Scientist: The surface our binder covers is one face of a helix, with neighbouring loops and strands, on a bacterial DUF2513 domain-containing protein. The binder is a nanobody, and both chains are numbered sequentially, without an antibody numbering scheme.

Target: MTTQQTNIERFNELTAKIFAALYASFPVRLALEGTDYGMDDTQTNDKGRTRFNNPEEAKFFLATVNWLLNAGYIDFTHLAGGFPGKAVLTAKGLEVLKAMPATLSPQESLGDLLVSGVKTGAKEALQKGVTYALSAGAAFAWQRITT

Starting nanobody: EVQLVESGGGLVQAGDSLRLSCTASGRTVGNHQVAWFRQAPGKEREFVSVIIWSFGITDYADSVRGRFSISADSAKNTVYLQMNSLKPEDTAVYYCAVSTRRFSPEWDSRSAYDHWGQGTQVTVSS

Co-folded model of the target and the binder:
């Protein structure tokens, strides 16, 4: 029986790419180009740009971005009254990515692990890194608001 | 507070091309989700195309895919719809619409959009 990629695995892969890009650019806001988050091979400008002609993949990407925004990992706005479409890590997002968990990335931050993993295609490292980051972020939010 | 003005409509013959423009005031369209809808006589307003420029996302209704192309010029605060190989079935009033609050994955739904233009007539004769 063939096992397909789960929605959580797809979400983790997209999230890893988003976190890596925003960590590397922090604190400079970055436009999240859809061609960078489509099919795994996004180097082809002509056809890579048309990869978001698949509405199912584009809708999943937007759902992922909206979730990261609503969960407080990324932010999109600094224009008066507008939604600018450029992103930056929030304080929570930066905090979880600066962590250096001994069991996963003892010699580098989690953000650096994700940047390296995206460059090398280390998909298992990306899955584990995002899982750790989101678990830490959930604990972070719980610790700040429970009293 | 966002005002949308469509232009570029007209009367053309089947096989011709037209380019519609949608210019926004008050905000840049390059940072928003912008769509084209159309309404033919006696029919409901239907989705044509969407652009979310910041993410490089475009989509098209099946009836226009391959013939129509959506693009944006953020410096001019304008979204374009290039309509090639026009057919009599493309005859409609074309409206641009923008979502200013959030990016909506349901971009083919009219409810995803909070500001609309007045429309521009496109008539394609055989």
């Amino acid at each position: 029986m063939t096992t397909q990629q789960t929605n959580i695995e797809r979400f983790n892969e997209l999230t890893a790419k988003i976190f890596a890009a925003l960590y590397a650019s922090f604190p400079v806001r970055l436009a999240l180009e859809g061609t960078d988050y489509g099919m795994d091979d996004t180097q082809t400008n002509d056809k890579g740009r048309t990869r978001f002609n698949n509405p199912e993949e584009a809708k999943f990407f937007l759902a992922t971005v909206n979730w990261l925004l609503n969960a407080g990992y990324i932010d999109f706005t600094h224009l008066a009254g507008g939604f600018p479409g450029k992103a930056v890590l929030t304080a929570k997002g930066l905090e979880v990515l600066k962590a250096m968990p001994a069991t996963l990335s003892p010699q580098e931050s989690l953000g650096d692990l994700l940047v390296s993993g995206v460059k090398t295609g280390a998909k298992e490292a990306l899955q584990k890194g995002v899982t750790y980051a989101l678990s830490a972020g959930a604990a972070f939010a719980w610790q700040r608001i429970t009293t | 507070e966002v005002q949308l003005v469509e232009s570029g409509g007209g009367l053309v013959q089947a096989g011709d091309s037209l380019r519609l423009s949608c210019t926004a005031s008050g905000r840049t369209v390059g940072n928003h989700q912008v769509a084209w809808f159309r309404q033919a006589p006696g029919k409901e307003r239907e989705f044509v195309s969407v652009i979310i420029w910041s993410f490089g996302i475009t989509d098209y209704a099946d009836s226009v895919r391959g013939r129509f192309s959506i693009s944006a010029d953020s410096a001019k605060n304008t979204v374009y719809l290039q309509m090639n190989s026009l057919k009599p079935e493309d005859t409609a009033v074309y409206y641009c619409a923008v979502s200013t609050r959030r990016f909506s994955p349901e971009w083919d739904s009219r409810s995803a959009y909070d500001h609309w233009g007045q429309g521009t007539q496109v008539t394609v004769s055989s």

How does it sit there?

Colleague: Every structure and binding effect here is computed, not measured. The binder's CDR2 residues I52, F55 and I57 and CDR3 residues F103, P105 and W107 surround the target's L62. In CDR1, N31 lies against the target's P84. Each round alters the best design so far, which we call the template.

Scientist: The first mutation is S54→R, in CDR2, where serine grazes the target's A31, L32, E33, P84 and G85. Is it favourable or unfavourable for binding?

Colleague: Neither; it is predicted to be neutral, so the template stays. Arginine only brushes the target's L32, E33, L79 and P84. The pose shifts, and binder D108 gains a salt bridge to target K59 while I52 leaves L62. Those changes may cancel.

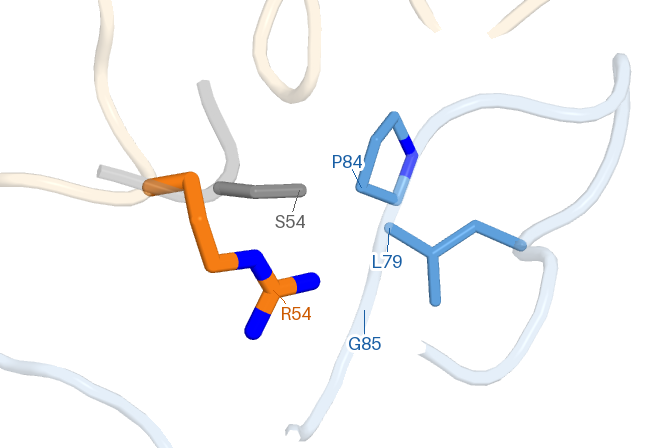
S54→R near the target's L79, P84 and G85, with the old side chain gray, the new one orange and target residues blue. Here and below, any dashes link polar atoms that lie close in one sampled model; the text goes by what most predictions agree on, which may be fewer bonds.

Scientist: Next door, W53 has no steady contact with the target. Suppose W53→R were present. Would this become a poorer binder?

Colleague: No, a better one by prediction, and it becomes the template. Arginine makes no steady contact either, though binder F103 now meets target V65. Any benefit seems indirect, perhaps through how CDR2 settles.

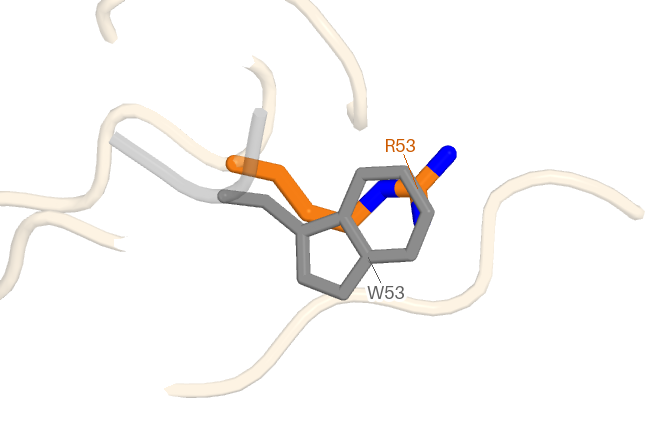
W53→R, with no target residue close enough to draw.

Scientist: In the same loop, I57 rests against the target's M39 and A58. Would the I57→N variant bind less well than the template?

Colleague: Yes, much less well in the prediction. The binder can no longer be placed reliably. A polar amide is probably a poor substitute for isoleucine against those nonpolar side chains.

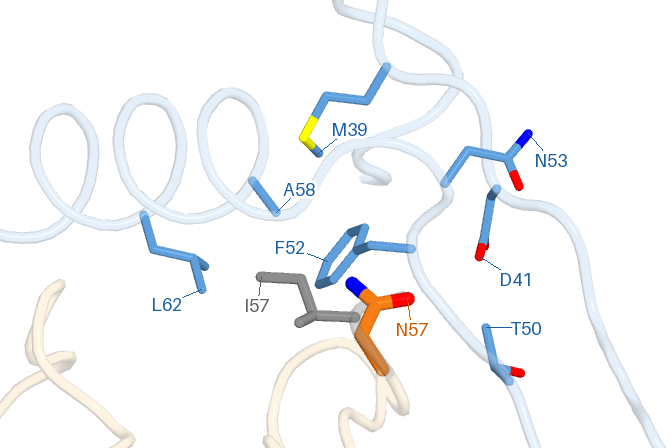
I57→N amid the target's M39, D41, T50, F52, N53, A58 and L62.

Scientist: Is I57→H, putting a ring at that M39 and A58 contact, likely to strengthen binding?

Colleague: No, it is predicted to weaken it greatly, and the pose is again uncertain. Histidine is flat and polar, so it may match the site in neither shape nor chemistry.

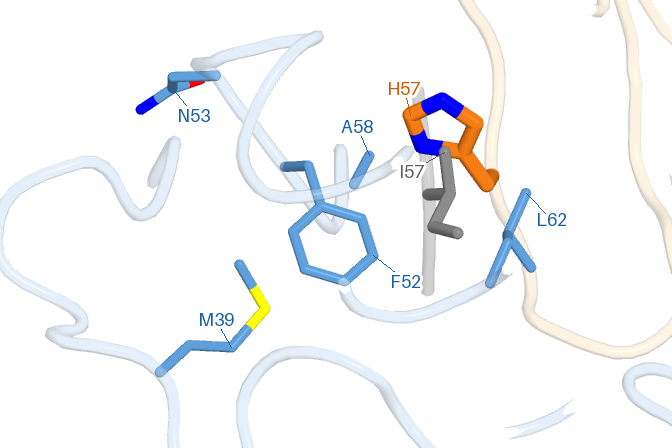
I57→H beside the target's M39, F52, N53, A58 and L62.

Scientist: This round combines G30→S and Q33→L in CDR1 with S99→N in CDR3. Of the old residues, only Q33 reaches the target, lightly, at F83. Is the effect on affinity enhancing, neutral or detrimental?

Colleague: Detrimental, as computed, so we keep none of them. No dependable pose emerges, and the round cannot tell us which mutation is responsible.

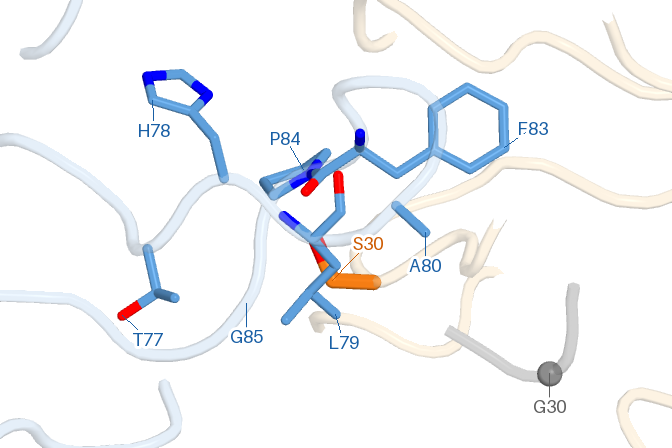
G30→S, laid onto the earlier design's pose, near the target's T77, H78, L79, A80, F83, P84 and G85.

Scientist: P105 in CDR3 lies on the target's helix at K59, L62 and A63. Is P105→Y favourable or unfavourable?

Colleague: Neither; the predicted binding is about the same, and proline stays. Tyrosine covers the same residues, but the pose moves, taking binder R102 off target L69 and F103 off V65. The ring seems to be accommodated without adding anything.

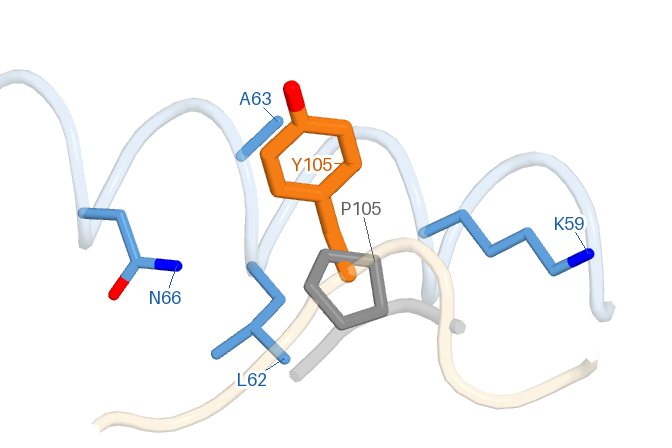
P105→Y against the target's K59, L62, A63 and N66.

Scientist: Suppose we had T28→P in CDR1, with R101→T and P105→K in CDR3. T28 skims target L79, R101 skims F83, and P105 has that helix contact. Would this be a poorer binder?

Colleague: Yes, it is expected to be poorer, and its placement is unclear. The new lysine might repel the target's K59, but either other mutation could be the cause.

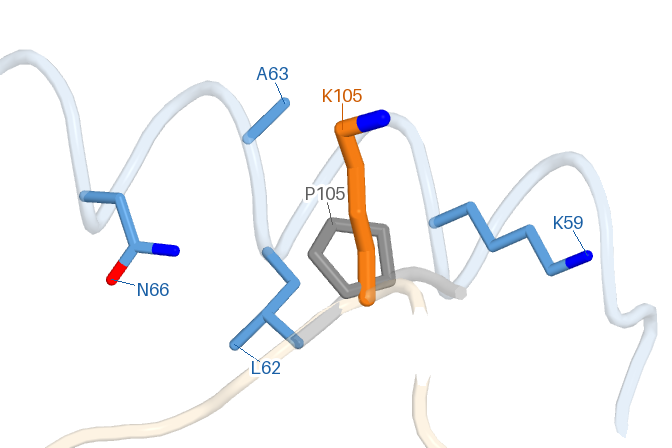
P105→K by the target's K59, L62, A63 and N66.

Scientist: S99 makes no lasting contact with the target. Would the S99→D variant bind less well than the template?

Colleague: No, about as well in the model, and we retain serine. Aspartate also stays out of contact, so its charge has no evident partner. The pose shifts, losing the binder's R102 contact with L69 and its F103 contact with V65.

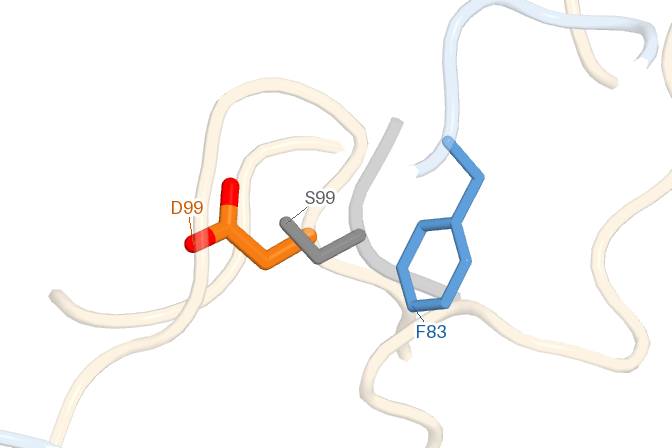
S99→D, with the target's F83 drawn.

Scientist: Now take I57→E, R101→L and S104→K together. I57 sits against target M39 and A58, while R101 and S104 just brush F83 and L62, respectively. Is this likely to strengthen binding?

Colleague: No, the prediction is far weaker binding, with no trustworthy pose. A charge at the nonpolar site of I57 is a plausible cause, given asparagine and histidine there, but it isn't tested alone.

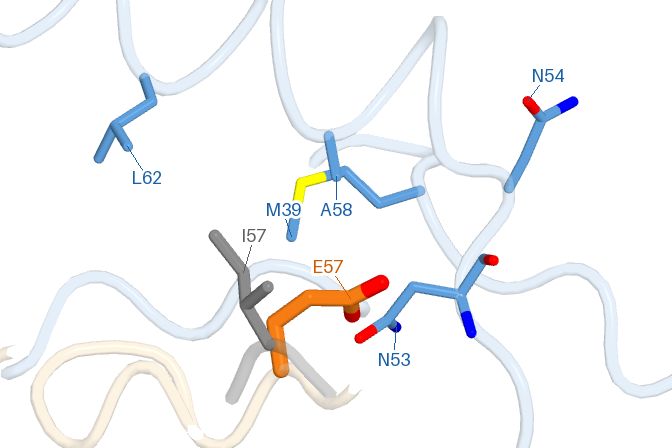
I57→E, laid onto the earlier design's pose, among the target's M39, N53, N54, A58 and L62.

Scientist: How would you classify R101→V by itself, replacing that arginine at the edge of target F83: enhancing, neutral or detrimental?

Colleague: Neutral for predicted affinity, so the template is unchanged. Valine has no steady contact, and binder R102 and F103 again let go of L69 and V65. The arginine's light touch seems to contribute little.

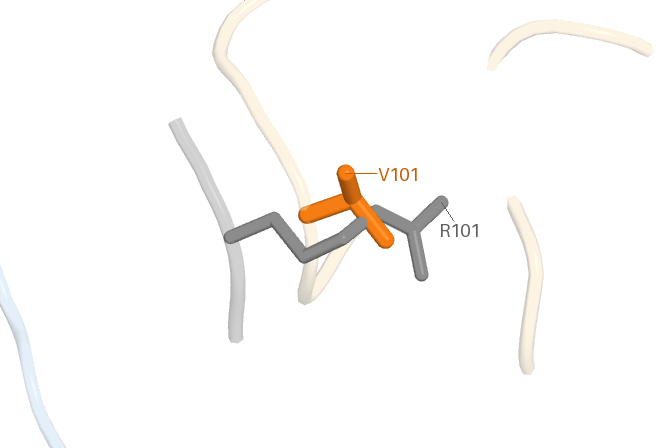
R101→V, with no target residue near enough to show.

Scientist: Further along CDR3, D108 only just reaches the target's K59. Is D108→R favourable or unfavourable?

Colleague: Strongly unfavourable, by prediction, leaving the binder without a reliable position. Reversing the charge probably sets arginine against a lysine that repels it, so even a faint contact can restrict what belongs there.

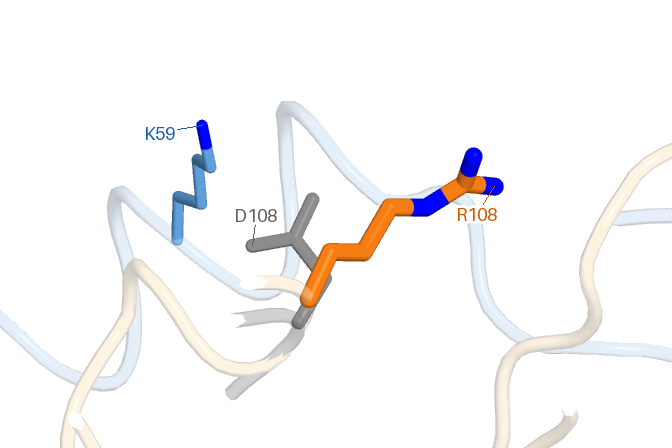
D108→R next to the target's K59.

Scientist: Suppose I57→W put a large aromatic where isoleucine meets the target's M39 and A58. Would the binder be poorer?

Colleague: Yes, predicted to be poorer, though by less than with asparagine or histidine. The pose is still unresolved. Tryptophan keeps much of the hydrophobic character but may be too bulky, suggesting that size matters as well as polarity.

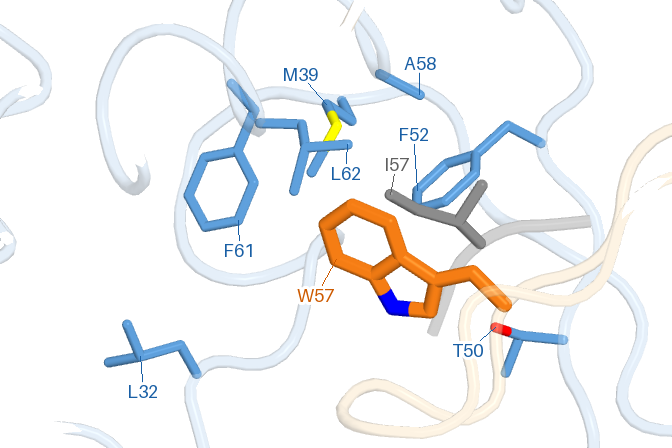
I57→W surrounded by the target's L32, M39, T50, F52, A58, F61 and L62.

Scientist: F103 in CDR3 contacts the target's L62, V65, N66 and P84, and its backbone hydrogen-bonds to N66. Would the F103→M variant bind less well?

Colleague: No, about as well, as modelled, though phenylalanine remains in the template. Methionine keeps L62 and P84 but gives up V65 and N66, including the hydrogen bond. A flexible nonpolar chain apparently covers enough of this patch.

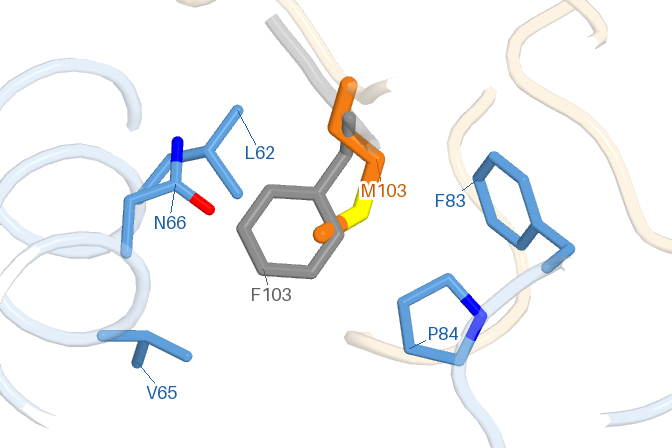
F103→M with the target's L62, V65, N66, F83 and P84.

Scientist: Back in CDR1, G30 has no stable target contact. Is G30→L likely to strengthen binding?

Colleague: Yes, the prediction says so, and L30 joins the template. Leucine has no stable contact either. Binder I57 moves from target M39 to F52, and hydrogen bonds are lost from S54 to the target's P84 backbone and from the T58 backbone to target N53. Those contacts don't explain the gain; replacing glycine may restrain the loop.

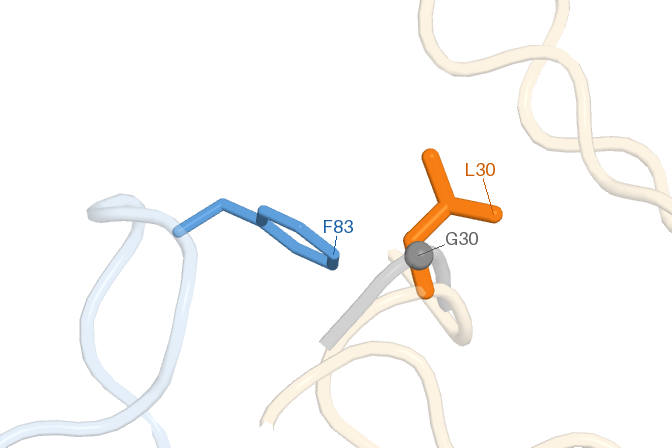
G30→L, with the target's F83 shown.

Scientist: This round has N31→S in CDR1, T58→L in CDR2 and D108→E in CDR3. N31 now grazes target H78, F83 and P84, T58 has no steady partner, and D108 grazes K59. Enhancing, neutral or detrimental?

Colleague: Enhancing, by computation, and all three carry forward. S31 brushes the target's H78, L79, G82 and F83, L58 lies against R51, and E108 forms a salt bridge with K59. Elsewhere, the binder's G56 backbone hydrogen-bonds to target N53, I57 returns from F52 to M39, and framework R65 meets F52. Glutamate's longer reach and leucine's nonpolar surface may both help, but no mutation can be credited individually.

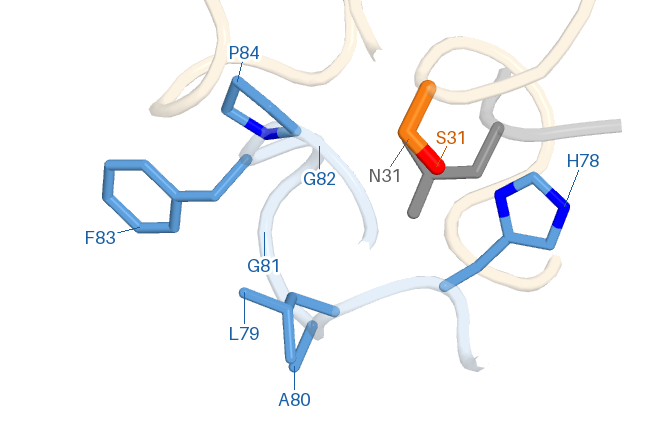
N31→S alongside the target's H78, L79, A80, G81, G82, F83 and P84.

Scientist: In this template, F103 nestles against target L62, F76 and H78, with its backbone bonded to N66. Is F103→Y favourable or unfavourable?

Colleague: Unfavourable in the prediction, so F103 stays. Tyrosine retains L62 and the hydrogen bond but trades F76 and H78 for P84, and binder W107 loses target P55. Since methionine was tolerated in an earlier template, the likely difficulty is fitting a polar hydroxyl on a rigid ring into a mostly nonpolar spot.

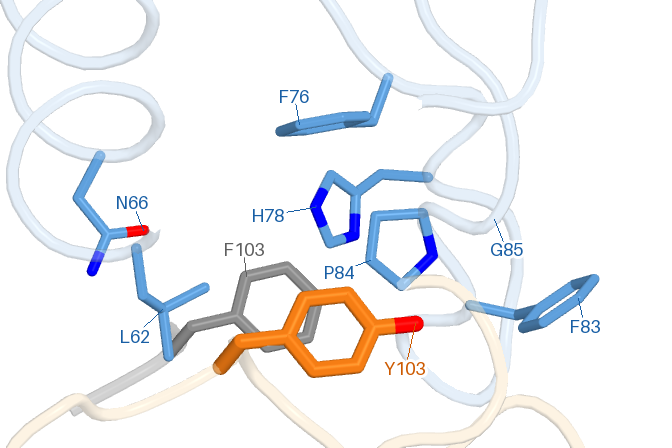
F103→Y among the target's L62, N66, F76, H78, F83, P84 and G85.

Scientist: Suppose S99→N came alone, with serine still making no steady contact. Would this become a poorer binder?

Colleague: No, it is predicted to be better, and becomes the template. Asparagine also stays off the target, but hydrogen bonds appear from binder S31 to target H78 and from the L58 backbone to target N53. It may help arrange the loops in a way aspartate did not, although the templates differ. Its earlier failure in a combination evidently said little about its own effect here.

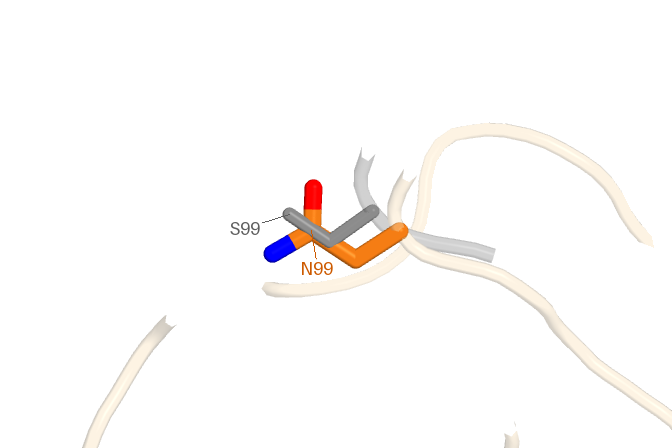
S99→N, with no target residue within drawing distance.

Scientist: On this template, I57 again lies against target M39 and A58. Would the I57→H variant bind less well?

Colleague: Yes, far less well by prediction, with no convincing pose. The intervening mutations don't seem to have made this site any more welcoming to a polar ring.

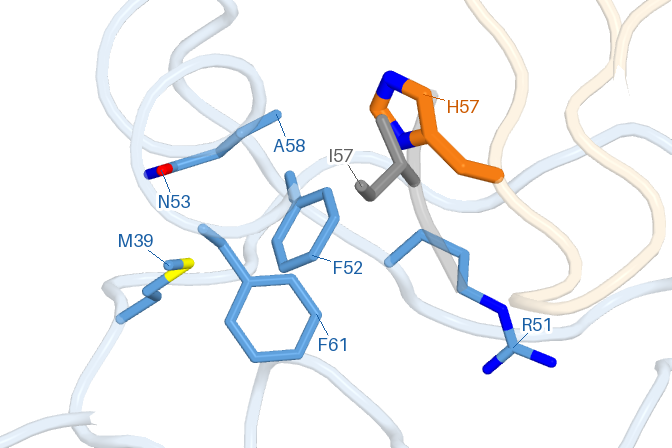
I57→H near the target's M39, R51, F52, N53, A58 and F61.

Scientist: Which design comes out best overall?

Colleague: The one carrying G30→L, N31→S, W53→R, T58→L, S99→N and D108→E. It is predicted to bind far better than the start, though its interface is modelled with only moderate confidence.

Its sequence is: EVQLVESGGGLVQAGDSLRLSCTASGRTVLSHQVAWFRQAPGKEREFVSVIIRSFGILDYADSVRGRFSISADSAKNTVYLQMNSLKPEDTAVYYCAVNTRRFSPEWESRSAYDHWGQGTQVTVSS

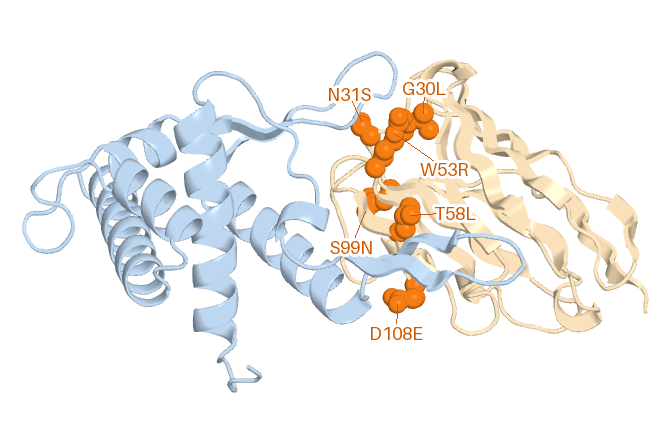
The whole final complex, with the target pale blue, the binder pale orange and side chains that differ from the start as orange spheres.

Scientist: So what does this target want from a binder?

Colleague: The predictions favour nonpolar cover around the target's L62, supplied by binder F55, F103, P105 and W107. F55 also reaches L32, F61, V65 and F76 and bonds backbone to backbone with G34, though neither it nor W107 was varied. Position 57 favours compact, hydrophobic isoleucine against M39 and A58. Position 103 suits phenylalanine and tolerated methionine, while 105 tolerated tyrosine. Position 108 favours an acid facing K59.

At the edges, the best model has binder L58 against target R51 and hydrogen-bonded to N53, S31 bonded to H78, and R102 to N70. L30 and R53 end up at target G82, but, like N99, they first improved predicted binding without steady contacts of their own, so loop shape probably matters too. The predictions argue against polar or bulky residues at binder position 57, tyrosine at 103 and a positive charge at 108.